# Designing a minibinder against a Lishizhenia ABC transporter ATPase

This site on an ABC transporter ATPase from Lishizhenia posed a problem of mixed chemistry. A binder had to cover the nonpolar side chains of target M98, F113, L131 and L151 while accommodating charged and polar neighbours such as D77, R97, H114 and T130. All structures and outcomes here reflect a model's prediction of the interface, and none was measured in a laboratory.

Target sequence: MNQFKDFPEESRVWLYQSNRALSATEVNYVDEKLKAFTKEWAAHGKQLWATAAIVNPYFIAVVVDESITPPSGCSIDASVKFIKELGAELEVDFFTRMQLTVEEEGKLKQIPFHDLSTMEGVGDLLIYDTLIDSLKQLRGQWPLPVKESSLKQLVEN

Starting binder: MSGYNFNEEERKEAKEIVADILELHEKGGILMVKVFMRNVEKLPHLQTESHKKLYKFLLEEVEKLQ

Each design was made from, and compared with, the best so far, called the incumbent. The binder had 66 residues, so all higher residue numbers belong to the target, as do lower ones marked as such.

## The loop and helix 2

The first mutation, H45S, replaced a binder loop histidine that lay against target V80. Following this change, the complex showed essentially unchanged predicted binding, and the starting design remained the incumbent. Serine only grazed V80, while binder Q47 and T48 gained hydrogen bonds to target R12 and D77, perhaps in compensation.

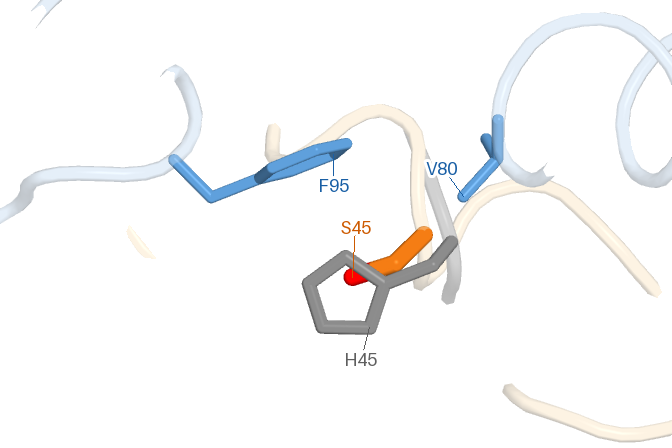
Binder H45S near target V80 and F95, with the old side chain gray, the new one orange and target residues blue. These views use one predicted model apiece and draw its polar contacts as dashes; only those that persist from model to model count as bonds in the text.

V35W enlarged a helix 2 valine that rested on target L151 and L154. On assessment, it seemed neutral for predicted binding and was dropped. Tryptophan additionally reached F113 and L131 and hydrogen-bonded to S150, but binder F36 lost M98 and F113, and L31 lost Q153. The large ring apparently gained contact at its neighbours' expense.

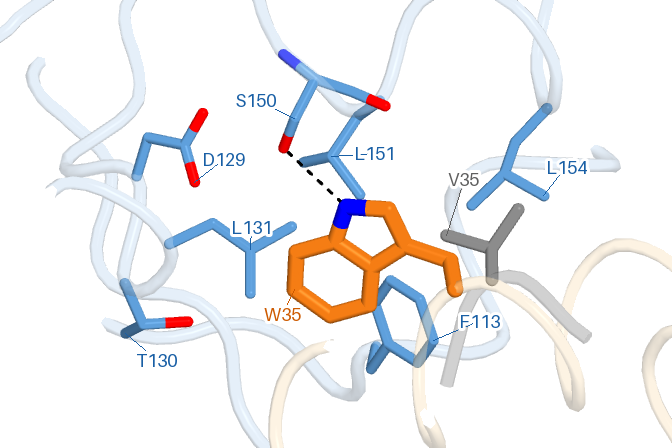
V35W among target F113, L131, S150, L151 and L154.

F36Y added a hydroxyl to a helix 2 ring seated against target R97, M98 and F113. With tyrosine in the sequence, expected affinity was about the same, and the incumbent stood. A hydrogen bond to R97 appeared and the F113 contact disappeared, possibly an even trade.

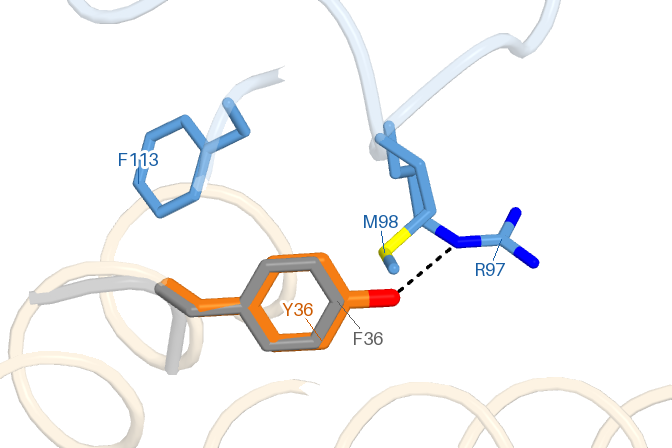
F36Y beside target R97, M98 and F113.

N39Q lengthened a helix 2 amide that hydrogen-bonded to target T130 and touched L131. The variant behaved as an improved binder in the model and became the incumbent. Glutamine kept both interactions, added a hydrogen bond to S150 and reached L151, while binder H45 met F95. The extra methylene probably extended the amide's reach without much added bulk.

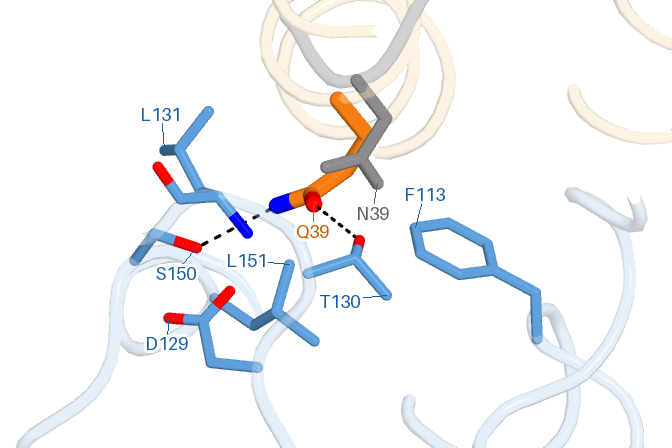
N39Q near target T130, L131, S150 and L151.

## Both helices and the loop

I17F put an aromatic ring in place of a helix 1 isoleucine lying against target R97. The resulting complex showed similar predicted binding, so the mutation was set aside. Phenylalanine met the same arginine and found no further partner.

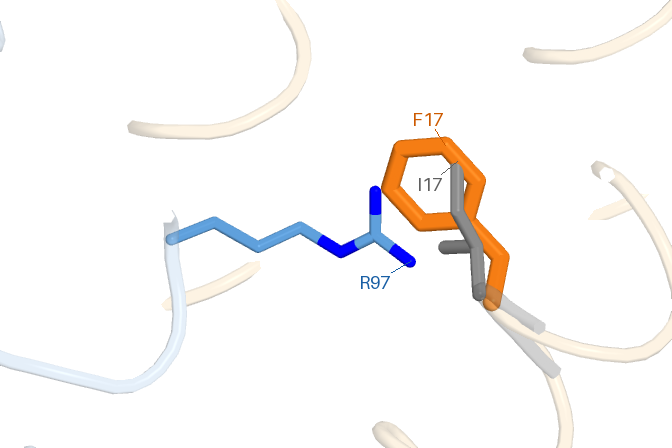
I17F next to target R97.

M32L+L46P changed a helix 2 methionine touching target F113, H114 and S117, and a loop leucine with no persistent partner. The pair seemed to help computed binding and entered the incumbent. L32 retained F113 and H114, and P46 still had no stable contact. Binder L43 gained L131 and a backbone hydrogen bond to R97, although I17 and D20 lost their hold on that arginine and Q39 left L151. Proline may have stiffened the loop, but neither mutation was tested alone.

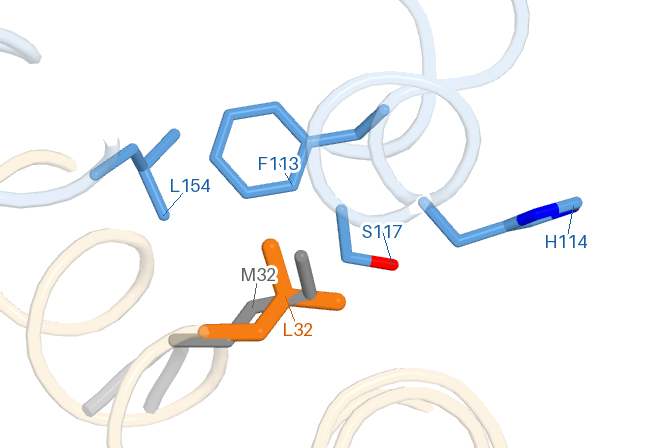
M32L near target F113, H114, S117 and L154.

L24F+G28H enlarged two helix 1 residues: a leucine covering target M98, F113 and H114, and a glycine that only brushed S117. Once both were present, expected affinity was lower, and the pair was discarded. F24 kept only M98, H28 leaned on H114, and binder K27 lost its hydrogen bond to that histidine. Crowding was a plausible cause, though either ring could have been responsible.

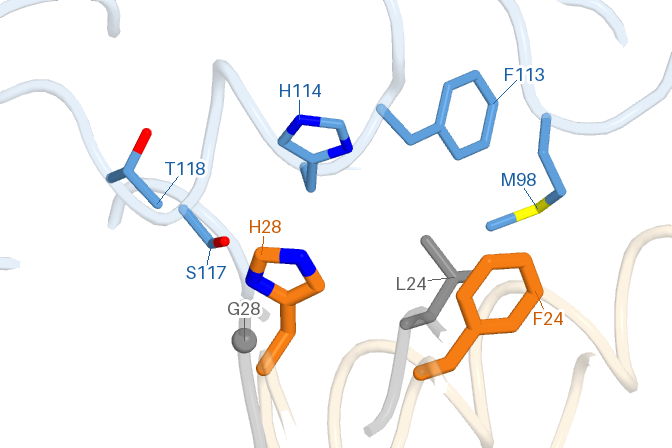
L24F+G28H facing target M98, F113, H114, S117 and T118.

E9Q+K27S removed two charges from helix 1, where E9 formed a salt bridge with target K84 and K27 lay on H114 and hydrogen-bonded to it. The variant was modelled as equivalent to the incumbent and was not kept. Q9 had no lasting partner, and S27 bonded to S117 through its backbone. Neither original interaction seemed essential, although new contacts elsewhere, including binder P46 on V80, may have offset their loss.

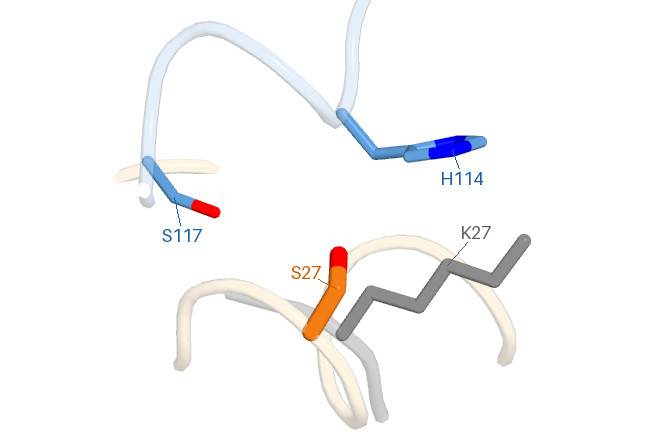
K27S beside target H114 and S117.

I17F was then applied to this incumbent, whose isoleucine scarcely reached target R97. Following the mutation, predicted binding was about the same, and it was again left out. The ring settled against R97 and binder D20 regained its salt bridge there, but L43 lost its backbone bond to the same arginine, suggesting another trade.

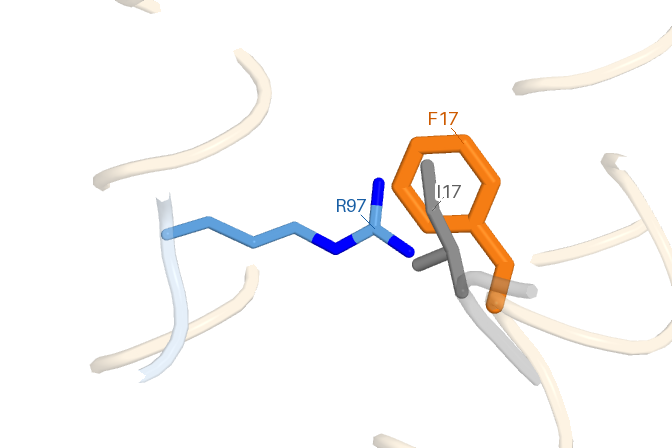
I17F with target R97.

L43N made a loop residue polar where leucine had lain against target T130 and L131, its backbone bonded to R97. It appeared to hurt predicted binding severely and was rejected. Asparagine kept the R97 bond and added others to the backbones of target L15 and T130, but the binder shifted and its L24 left M98 and F113. Satisfying the amide may have drawn the binder out of position.

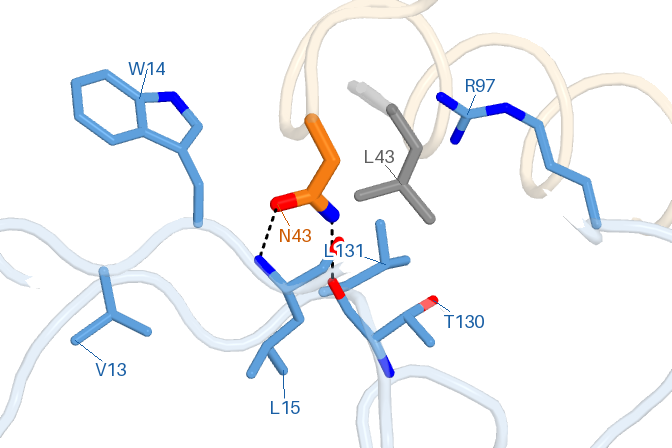
L43N among target W14, L15, R97, T130 and L131.

F36M+K42Y altered two helix 2 residues, the phenylalanine on target R97, M98 and F113 and a lysine on L131. With both in place, expected affinity was little changed, and the incumbent stayed. M36 kept R97 and F113, and Y42 still met L131, so each replacement seemed to do much of its predecessor's work.

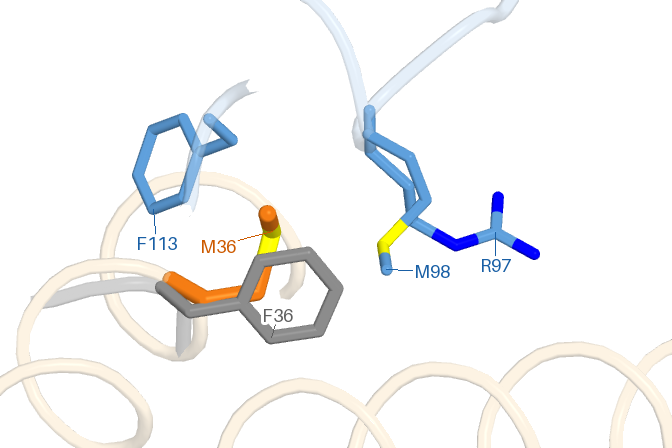
F36M near target R97, M98 and F113.

G28H+L43M combined changes to the glycine skimming target S117 and the leucine engaging R97, T130 and L131. The variant behaved as a poorer binder in the prediction and was dropped. H28 hydrogen-bonded to S117 and the H114 backbone and touched T118, but binder K27 again lost its H114 bond. M43 met only R97. The histidine's new contacts apparently did not cover the costs of the pair.

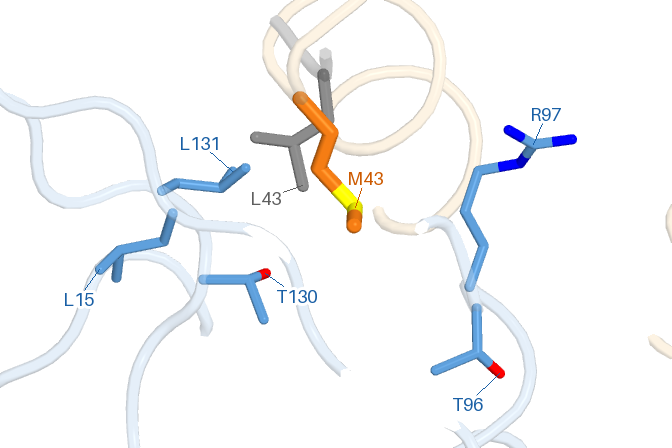
L43M near target L15, R97, T130 and L131.

L43M was next made alone, replacing the same leucine beside target R97, T130 and L131. The complex showed comparable computed binding, and the incumbent was retained. Methionine hardly touched R97 and gave up the other contacts, so these seemed dispensable. This implicated G28H in the preceding loss, alone or in combination, and suggested that L43N had suffered from more than lost packing.

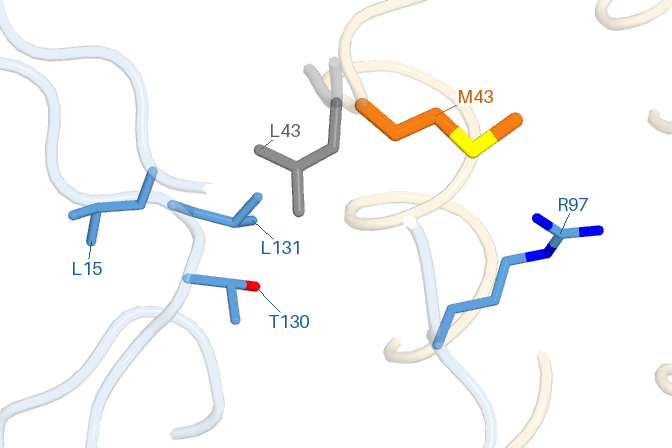
L43M with target L15, R97, T130 and L131.

D20I+K27H replaced the helix 1 aspartate against target M98 and the lysine bonded to H114. The pair seemed to weaken predicted binding and was not adopted. I20 still met M98, and H27 touched H114 and bonded to S117 through its backbone, but binder L24 and F36 both lost M98. Disturbed packing around that methionine may have been the cost, though the mutations could not be judged separately.

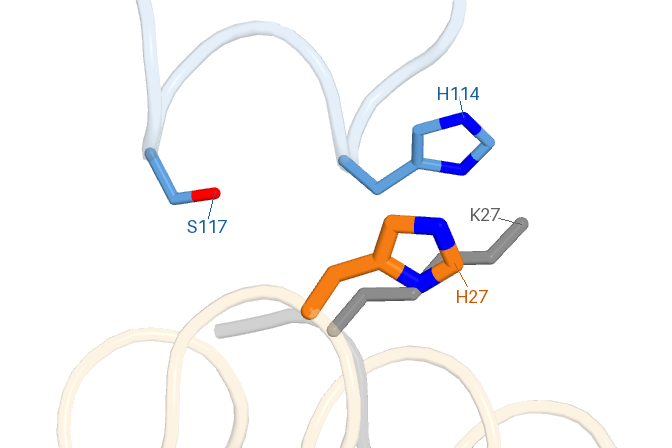
K27H beside target H114 and S117.

## The approach to helix 3 and its partners

T48R changed a helix 3 threonine that only just reached target D77. Once arginine was in the sequence, expected affinity was higher, and this design became the incumbent. R48 lay along G73 and D77, forming a salt bridge with the aspartate and a hydrogen bond to the glycine backbone. Its length and positive charge probably suited an acidic site that threonine could not fully engage.

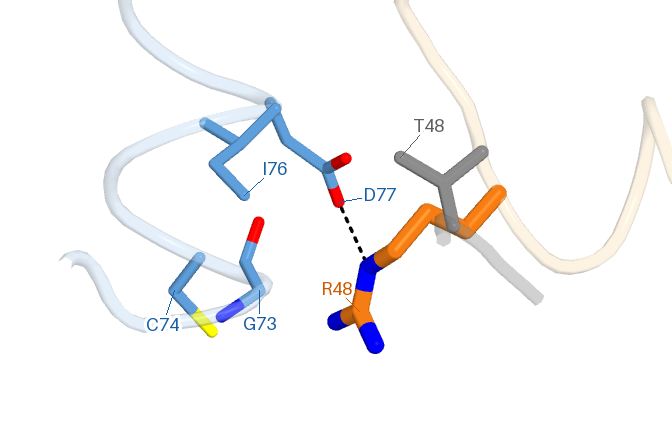
T48R near target G73, C74, I76 and D77.

Q47N shortened a loop glutamine that had no consistent contact with the target. The variant was modelled as a much weaker binder and was rejected. N47 also lacked a partner, but binder L43 came away from R97, T130 and L131. Since L43M had shed similar contacts without penalty, these losses did not fully explain the result, and a change in loop conformation was possible.

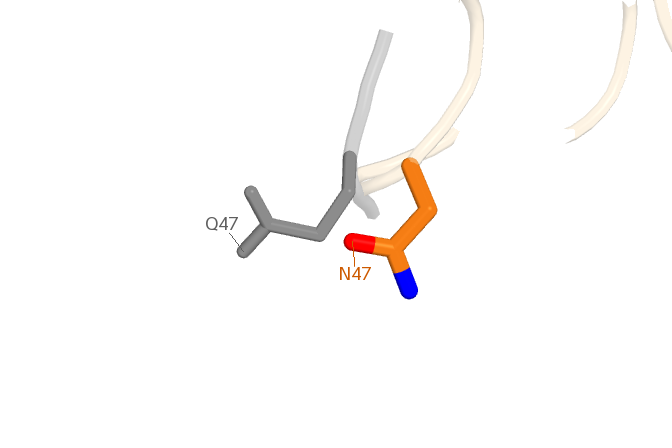
Q47N, with the old binder laid onto the new pose and no target residue close enough to draw.

I17F+Q47N changed the isoleucine on target R97 together with that unpartnered glutamine. Following both mutations, the complex showed impaired predicted binding, and the incumbent held. F17 met R97, N47 remained without a partner, and binder L43 lost R97 and T130. Q47N was the likelier cause, since I17F alone had been neutral in earlier backgrounds.

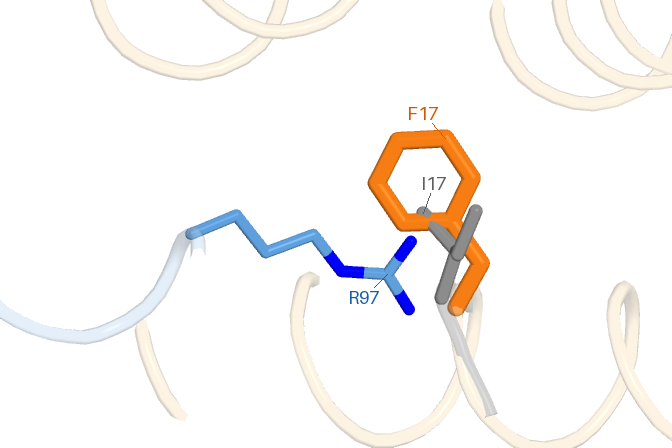
I17F against target R97.

## What the target asked of a binder

The best design carried M32L+N39Q+L46P+T48R. Its predicted binding was far better than that of the starting design, and its interface was modelled with confidence.

Final binder: MSGYNFNEEERKEAKEIVADILELHEKGGILLVKVFMRQVEKLPHPQRESHKKLYKFLLEEVEKLQ

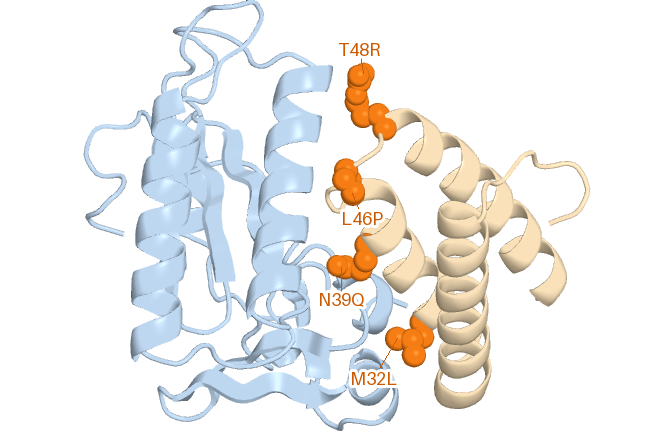
The final complex, with the target pale blue, the binder pale orange and side chains differing from the start as orange spheres.

The predictions favored a nonpolar core in which binder L24, L32 and F36 covered the target's M98, F113 and H114 patch, while L31 and V35 met the region around L151 and L154. Polar reach was rewarded at two binder positions: glutamine at 39, bonded to T130, and arginine at 48, paired with D77. Around the loop, they favored a nonpolar residue at 43, glutamine at 47, and proline at 46, which finally rested on V80 and K81 but had been tested only alongside M32L.

Larger rings at binder positions 17, 35 and 36 brought no predicted gain. The predictions argued most strongly against asparagine at 43 or 47, and also against both combinations containing G28H and against D20I+K27H. Overall, they favored extending polar side chains toward nearby partners while preserving the core packing and the loop's position.